# Substitutions in a nanobody designed against RecR

Target, recombination protein RecR from Eubacteriales: MQEALTINNAVKALSKLPGIGQKTAHRLVFYLLAQHRELGLEIAEALEAACKEIKLCELCCNFTESSPCSLCEDPKRDRSTICIVESASDVLAIEKTNEYHGLYHVLHGSISPLHNISADDIHLKELFNRLLQQTEVEEIILANNTTMEGEATALYIARLLQPSGIKISQMAHGIPVGSSLEYADEITLAQAISNRQSI

Starting nanobody, numbered sequentially along the chain: QVQLQESGGGLVQAGGSLRLSCKASGILLRLSMTTWYRQAPGKERELVALIMGPGRIRTVDSVKGRFTISRDNVQNTVYLEMNNLKPEDTAVYYCNALDFNVIREYWGQGTQVTVSS

In silico complex, binder last:
Amino acid sequence: MQEALTINNAVKALSKLPGIGQKTAHRLVFYLLAQHRELGLEIAEALEAACKEIKLCELCCNFTESSPCSLCEDPKRDRSTICIVESASDVLAIEKTNEYHGLYHVLHGSISPLHNISADDIHLKELFNRLLQQTEVEEIILANNTTMEGEATALYIARLLQPSGIKISQMAHGIPVGSSLEYADEITLAQAISNRQSI
Amino acid sequence: QVQLQESGGGLVQAGGSLRLSCKASGILLRLSMTTWYRQAPGKERELVALIMGPGRIRTVDSVKGRFTISRDNVQNTVYLEMNNLKPEDTAVYYCNALDFNVIREYWGQGTQVTVSS
């Protein structure tokens, strides 16, 4: 007995997502169809709405329903500082600390020769065009991920903007309190050793 | 094809003046960060001045007050006005443009400035 066309289409669609193969997609579809059909409909409706309504902020490229986004339009924020992150989820993470009150720029990726991702494939153009117009920017904080691609991307941006006189700093990296050195990733450990403090 | 053409260099006596030009084709300098560098014999290339957009101009301390950077958007040319020249200013002067449209750097071939005492 062949599977129904609509099941095959759902499995194929889900299996296009990174990290979801055919087996996982089948399992998810059958879970929804068996006893969770209302969840399936809810997911479909939510995804459809997000895909139709969410766009990139014209200033910072964060996900937003209206551009410019609420963070870019917030008059209470320090407009002289831009924190550069790789993803929209990083904006949320930094915001939860309540320690940062400047603006953001979201690259939506990192430069990766291995994956054929160049500077043109991330939102650097929008950043530089923003800097062209917004002369009040005095500092850029590089908050890229601690991966090889993230560090390389951060260094690339720093090199290109070094002549501008804009202060360029990088988010400090450290070993989490209460963690074991054995489980720290290699780049994090190297950064922690390199940035050691005298006592 | 993007090209940056420097001109205006030469030999001048100390206290004299020169005007360097960096004329661009293939990109718009008003949409770029345009930087003048110089390299004296046996020394590292160093920043002199830059212009980015209508409001950002930077001139390094060693030439502040003597050198002025400007841009003519009609001629698509960036200028470096060099006044009160000193023998220490002797170098090859290079124009660099970072084009924000395609995130690419371009370099001119350089123009020699020689200041005699």

All structures and binding changes described here were computed, not measured.

## Thr35 to Glu

The binder's Thr35, in CDR1, grazed the target's Pro163. In silico, substituting Glu lowered affinity, and the starting design was kept. Glu35 packed against Pro163, but a proline ring cannot pair with a charge, so burying the carboxylate probably cost more than the contact returned.

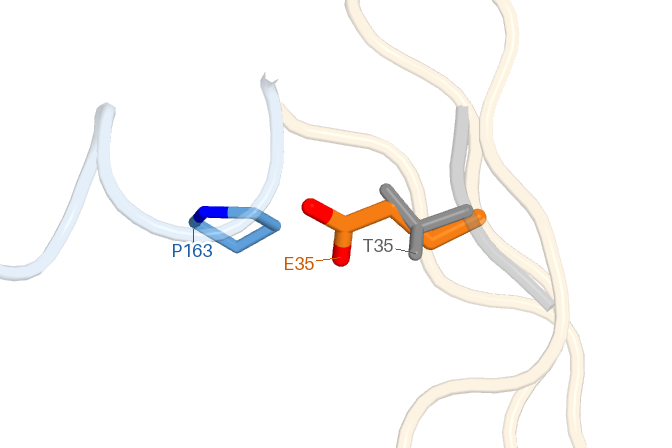
Thr35 to Glu beside Pro163, with the old side chain gray, the new one orange and the target blue. Here and below, any dashes link polar atoms that lie close in one sampled model; the description keeps to bonds found in a majority of the models.

## Arg30 to Lys and Val102 to Pro

Arg30 in CDR1 and Val102 in CDR3 only brushed the target's Leu132 and Asp120, respectively. The variant was flagged for a possible affinity gain and became the best design so far. Both new residues stayed peripheral, but the binder's Ile103 gained a backbone hydrogen bond to Asp120 while leaving the target's Tyr156. Proline may have steadied the loop, although neither substitution was tested alone.

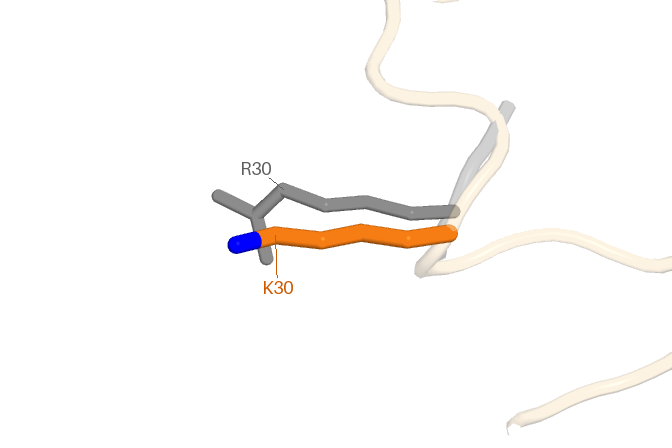
Arg30 to Lys, with no target residue near enough to draw.

## Leu50 to Ala

Leu50 in CDR2 lay against the target's Pro163 and Ser164, at the end of a helix. With Ala there, the binder was predicted to bind more strongly, and this became the best design so far. Ala50 kept only Pro163, which the binder's Thr35 now also packed against, while its Arg56 gained a hydrogen bond to the target's Gln134 backbone. Removing bulk probably let the helix end settle closer.

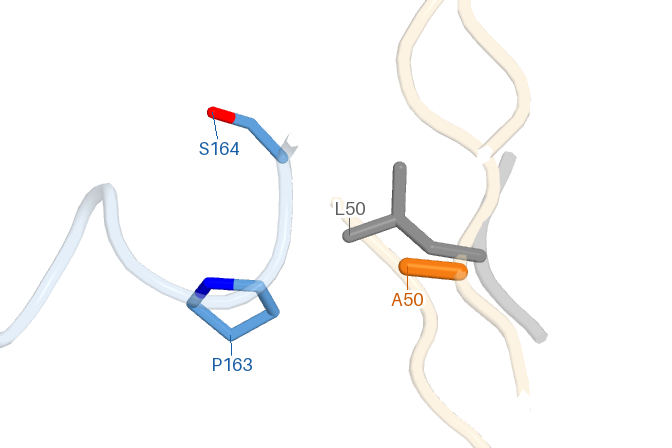
Leu50 to Ala beside the target's Pro163 and Ser164.

## Gly55 to Asn and Asn101 to Gln

Gly55 in CDR2 and Asn101 in CDR3 skimmed the target's Thr135 and Lys125, respectively. After substitution, predicted binding was about as before, and the variant was not adopted. The longer Gln101 packed against Lys125, but such an edge contact apparently added little.

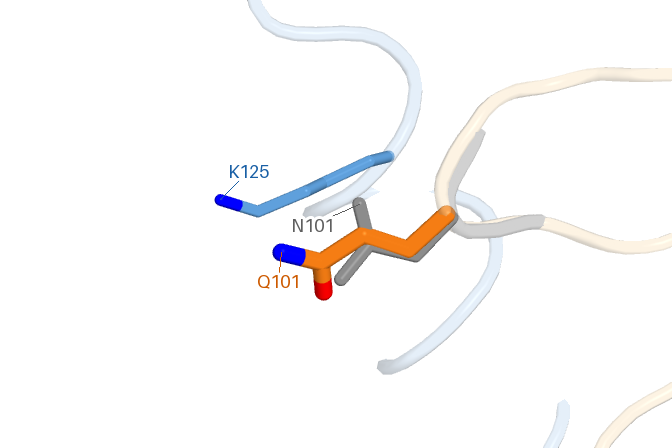
Asn101 to Gln beside the target's Lys125.

## Arg56 to Thr and Arg58 to Glu

In CDR2, Arg56 hydrogen-bonded to the backbone of the target's Gln134 and Val137, and Arg58 to that of Gln162. The computational screen predicted much weaker binding for this variant, which was dropped. It could not be placed reliably on the target, so its contacts were unknown. Arginine offers backbone carbonyls long-reaching donors, which neither replacement could plausibly match.

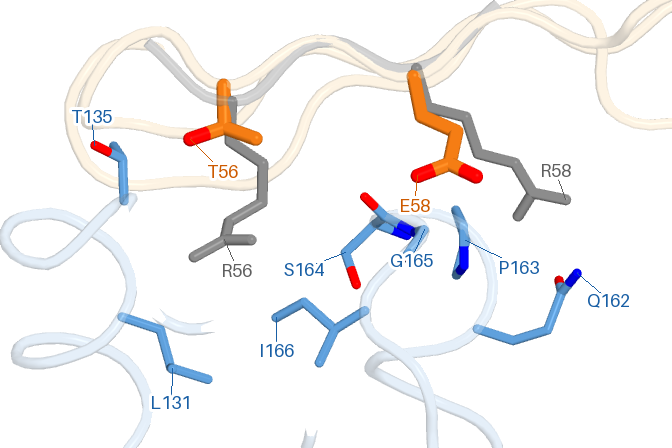
Arg56 to Thr and Arg58 to Glu, overlaid on the earlier design's pose near the target's Thr135, Gln162 and Ile166.

## Thr35 to Leu

Thr35 now rested on the target's Pro163. In silico, Leu lowered affinity, so Thr stayed. Leu35 still packed on the proline. Since a charged and a hydrophobic replacement had both fared worse, size was the likelier shared problem.

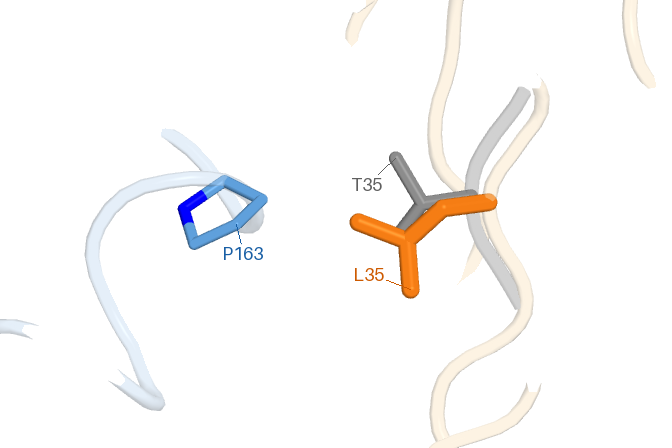
Thr35 to Leu beside the target's Pro163.

## Phe100 to Leu and Pro102 to Lys

In CDR3, Phe100 covered the target's helical Phe128 and Leu132, while Pro102 grazed Asp120. The prediction suggested no real affinity change, and the best design so far stood. Leu100 kept both contacts, implying that this greasy patch did not require an aromatic partner. Lys102 formed no salt bridge with Asp120.

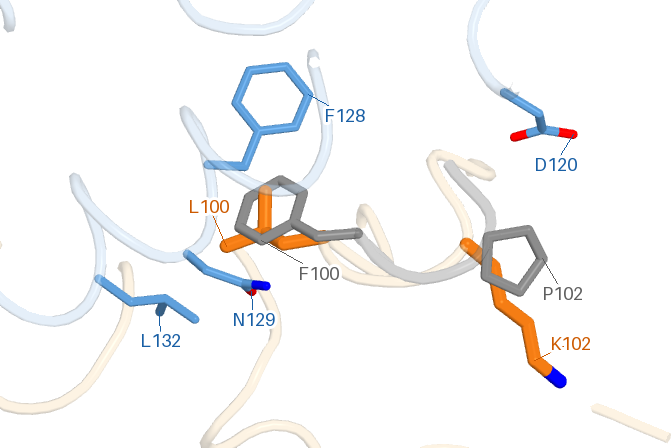
Phe100 to Leu and Pro102 to Lys near the target's Asp120, Phe128 and Leu132.

## Gly55 to Asp and Pro102 to Val

The binder's Gly55 and Pro102 made only glancing contact with the target's Thr135 and Asp120. This variant was expected to bind about as strongly and was not kept. Asp55 packed on Thr135, and the binder's Asn101 hydrogen-bonded to the target's Lys125, but its Ile103 and Arg104 lost their bonds to Asp120. Gains and losses may have cancelled.

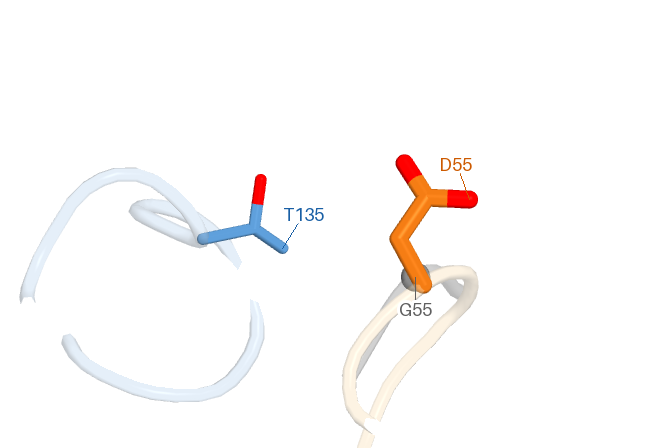
Gly55 to Asp beside the target's Thr135.

## Pro102 to Val

Here Pro102, at the fringe of the target's Asp120, was reverted alone. Afterward, the modelled binding was much the same, and Pro was retained. CDR3 again traded its bonds to Asp120 for contacts with Lys125. Proline was therefore dispensable in this background, leaving the earlier paired gain unexplained.

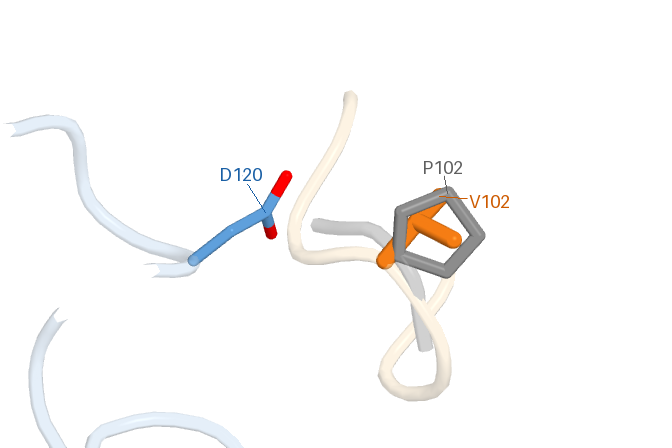
Pro102 to Val beside the target's Asp120.

## Thr35 to Ile and Arg58 to Glu

Thr35 touched the target's Pro163, while Arg58 bonded to the Gln162 backbone and lay across Ser164 and Gly165. The screen predicted weaker binding, and the variant was discarded. Both replacements kept the packing, but Glu58 lost the hydrogen bond. Crowding at position 35, the missing donor, or both could have been responsible.

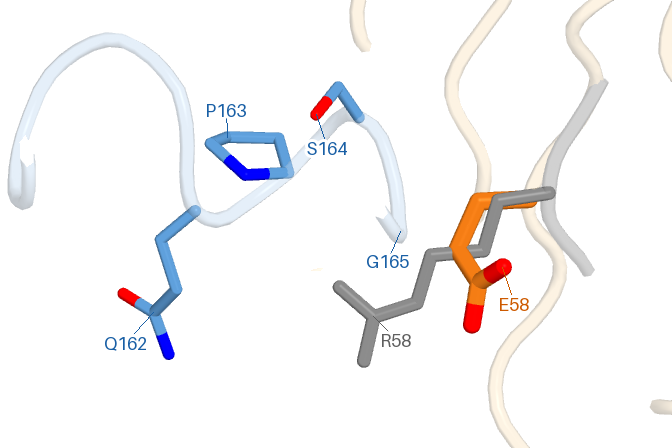
Arg58 to Glu beside the target's Gln162 through Gly165.

## Phe100 to Leu and Glu105 to Tyr

Phe100 contacted the target's Phe128 and Leu132, and Glu105, also in CDR3, formed a salt bridge with Arg159. In silico, affinity fell, and neither substitution was kept. Leu100 reached only Phe128, while Tyr105 exchanged the salt bridge for hydrogen bonds to the backbone of Arg159 and Leu160. Because Leu100 had been tolerated earlier, the lost charge pair was the stronger suspect.

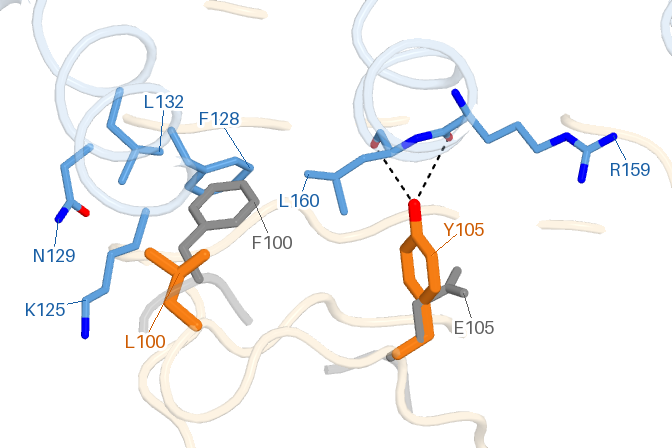
Phe100 to Leu and Glu105 to Tyr near the target's Phe128, Leu132, Arg159 and Leu160.

## Ser32 to Ala and Ile103 to Tyr

Ser32 in CDR1 skimmed the target's Leu132. Ile103 in CDR3 nestled against Ala119, Leu124 and Phe128, with its backbone bonded to Asp120. The variant was flagged for a large predicted affinity loss and set aside. Tyr103 kept the packing but lost the hydrogen bond, and the salt bridges of the binder's Arg104 and Glu105 disappeared. The bulky ring may have displaced CDR3, although Ala32 was not tested separately.

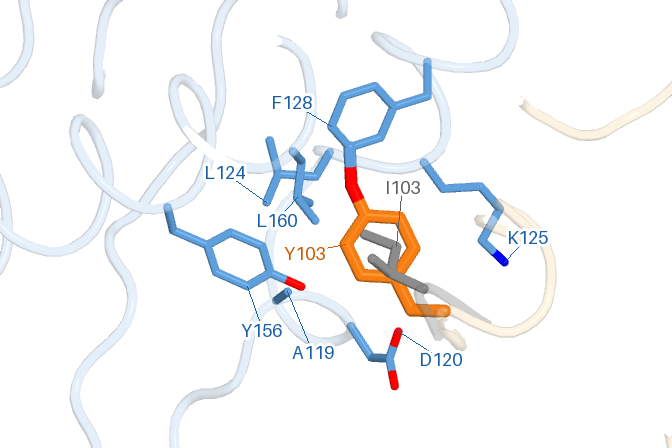
Ile103 to Tyr among the target's Ala119, Asp120, Leu124 and Phe128.

## Ser32 to Met and Phe100 to Asp

Ser32 lay at the margin of the target's Leu132, which Phe100 covered along with Phe128. So substituted, the binder was predicted to bind far less strongly, and the best design so far remained. Met32 stayed marginal, while Asp100 touched only Phe128. Placing a charge against a hydrophobic patch was the likely cause, though Met32 may have contributed.

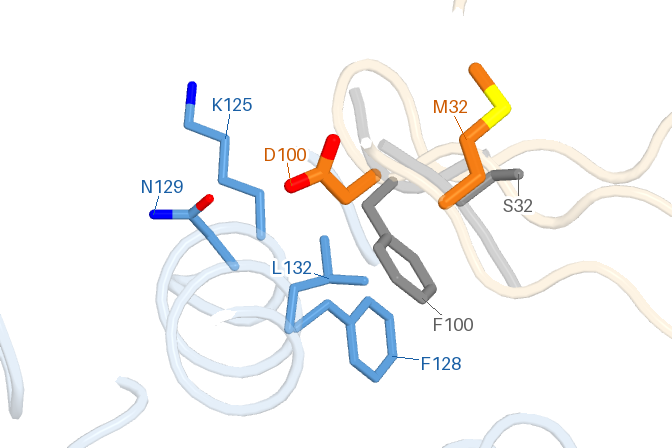
Ser32 to Met and Phe100 to Asp near the target's Phe128 and Leu132.

## Phe100 to Met and Pro102 to Trp

Phe100 sat on the target's Phe128 and Leu132, with Pro102 just reaching Asp120. After these substitutions, binding was predicted to be about as before, and they were not carried forward. Met100 preserved both hydrophobic contacts. Even the large Trp102 only brushed Asp120 and Lys125, suggesting that this position faced mostly solvent.

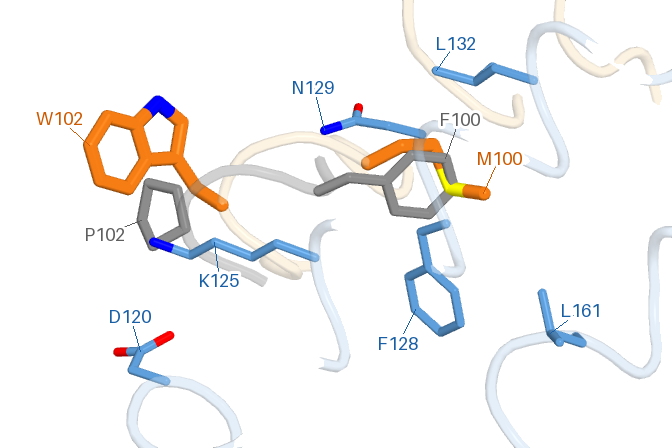
Phe100 to Met and Pro102 to Trp near the target's Asp120, Lys125, Phe128 and Leu132.

## Arg56 to Ser and Leu98 to Gln

Arg56 bonded to the target's Gln134 and Val137 and packed on Thr135 and Ile166, while Leu98 in CDR3 touched Leu160. The screen predicted weaker binding, and the variant was dropped. The short Ser56 lost both hydrogen bonds, Gln98 set a polar amide against Leu160, and both CDR3 salt bridges vanished. Either substitution could explain the decline.

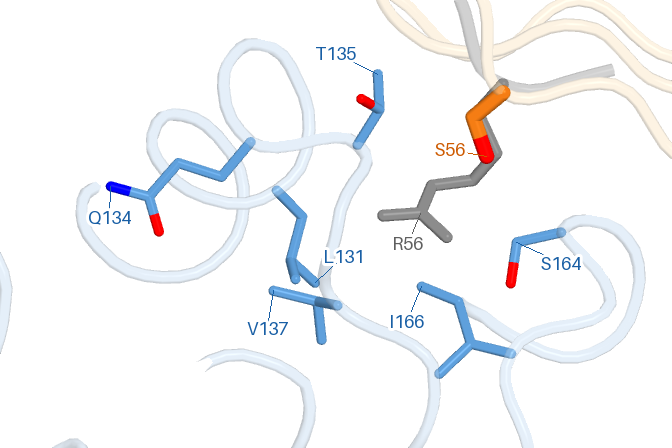
Arg56 to Ser near the target's Gln134, Thr135, Val137 and Ile166.

## Ser32 to His and Arg58 to Pro

Ser32 grazed the target's Leu132, and Arg58 bonded to the Gln162 backbone. In silico, affinity dropped sharply, and the variant was not kept. His32 remained peripheral. Pro58 packed on the target's Ser164 and Gly165 but could donate no hydrogen bond and may have distorted its strand. The two effects were not separated.

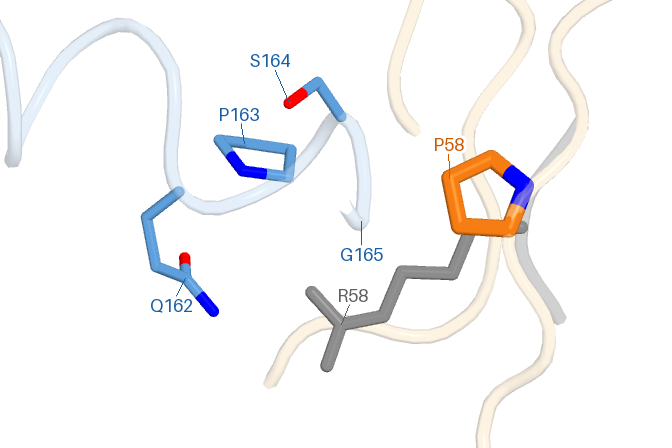
Arg58 to Pro beside the target's Gln162 through Gly165.

## The final design and what the target favors

The best design overall carried Arg30 to Lys, Leu50 to Ala and Val102 to Pro, and was predicted to bind better than the start.

Final nanobody: QVQLQESGGGLVQAGGSLRLSCKASGILLKLSMTTWYRQAPGKERELVAAIMGPGRIRTVDSVKGRFTISRDNVQNTVYLEMNNLKPEDTAVYYCNALDFNPIREYWGQGTQVTVSS

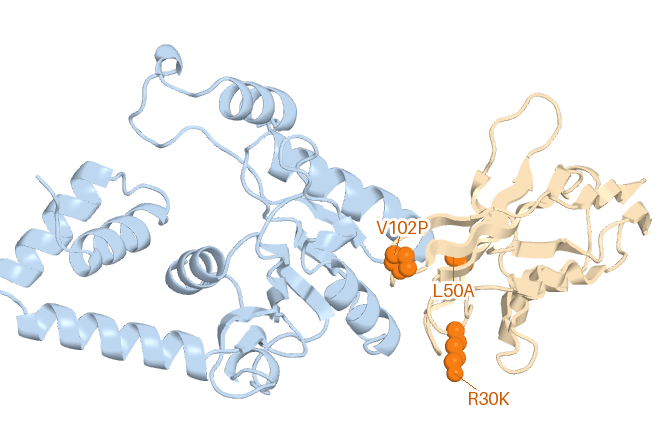
The final complex, with the target pale blue, the binder pale orange and the substituted side chains as orange spheres.

The predictions favored small binder residues around the target's Pro163: Ala over Leu at position 50, and Thr over Glu or Leu at 35. The target's Phe128 and Leu132 suited a hydrophobic residue at binder position 100, whether Phe, Leu or Met.

On evidence from paired substitutions, they also favored the binder's Arg56 and Arg58 as donors to the target's backbone, Leu98 against Leu160, Ile103 against Leu124 and Phe128, and Glu105 opposite Arg159. Binder positions 55, 101 and 102 appeared permissive. The changes to avoid were added bulk near the target's Pro163, a charge at binder position 100, a large ring at 103, and loss of either CDR2 arginine.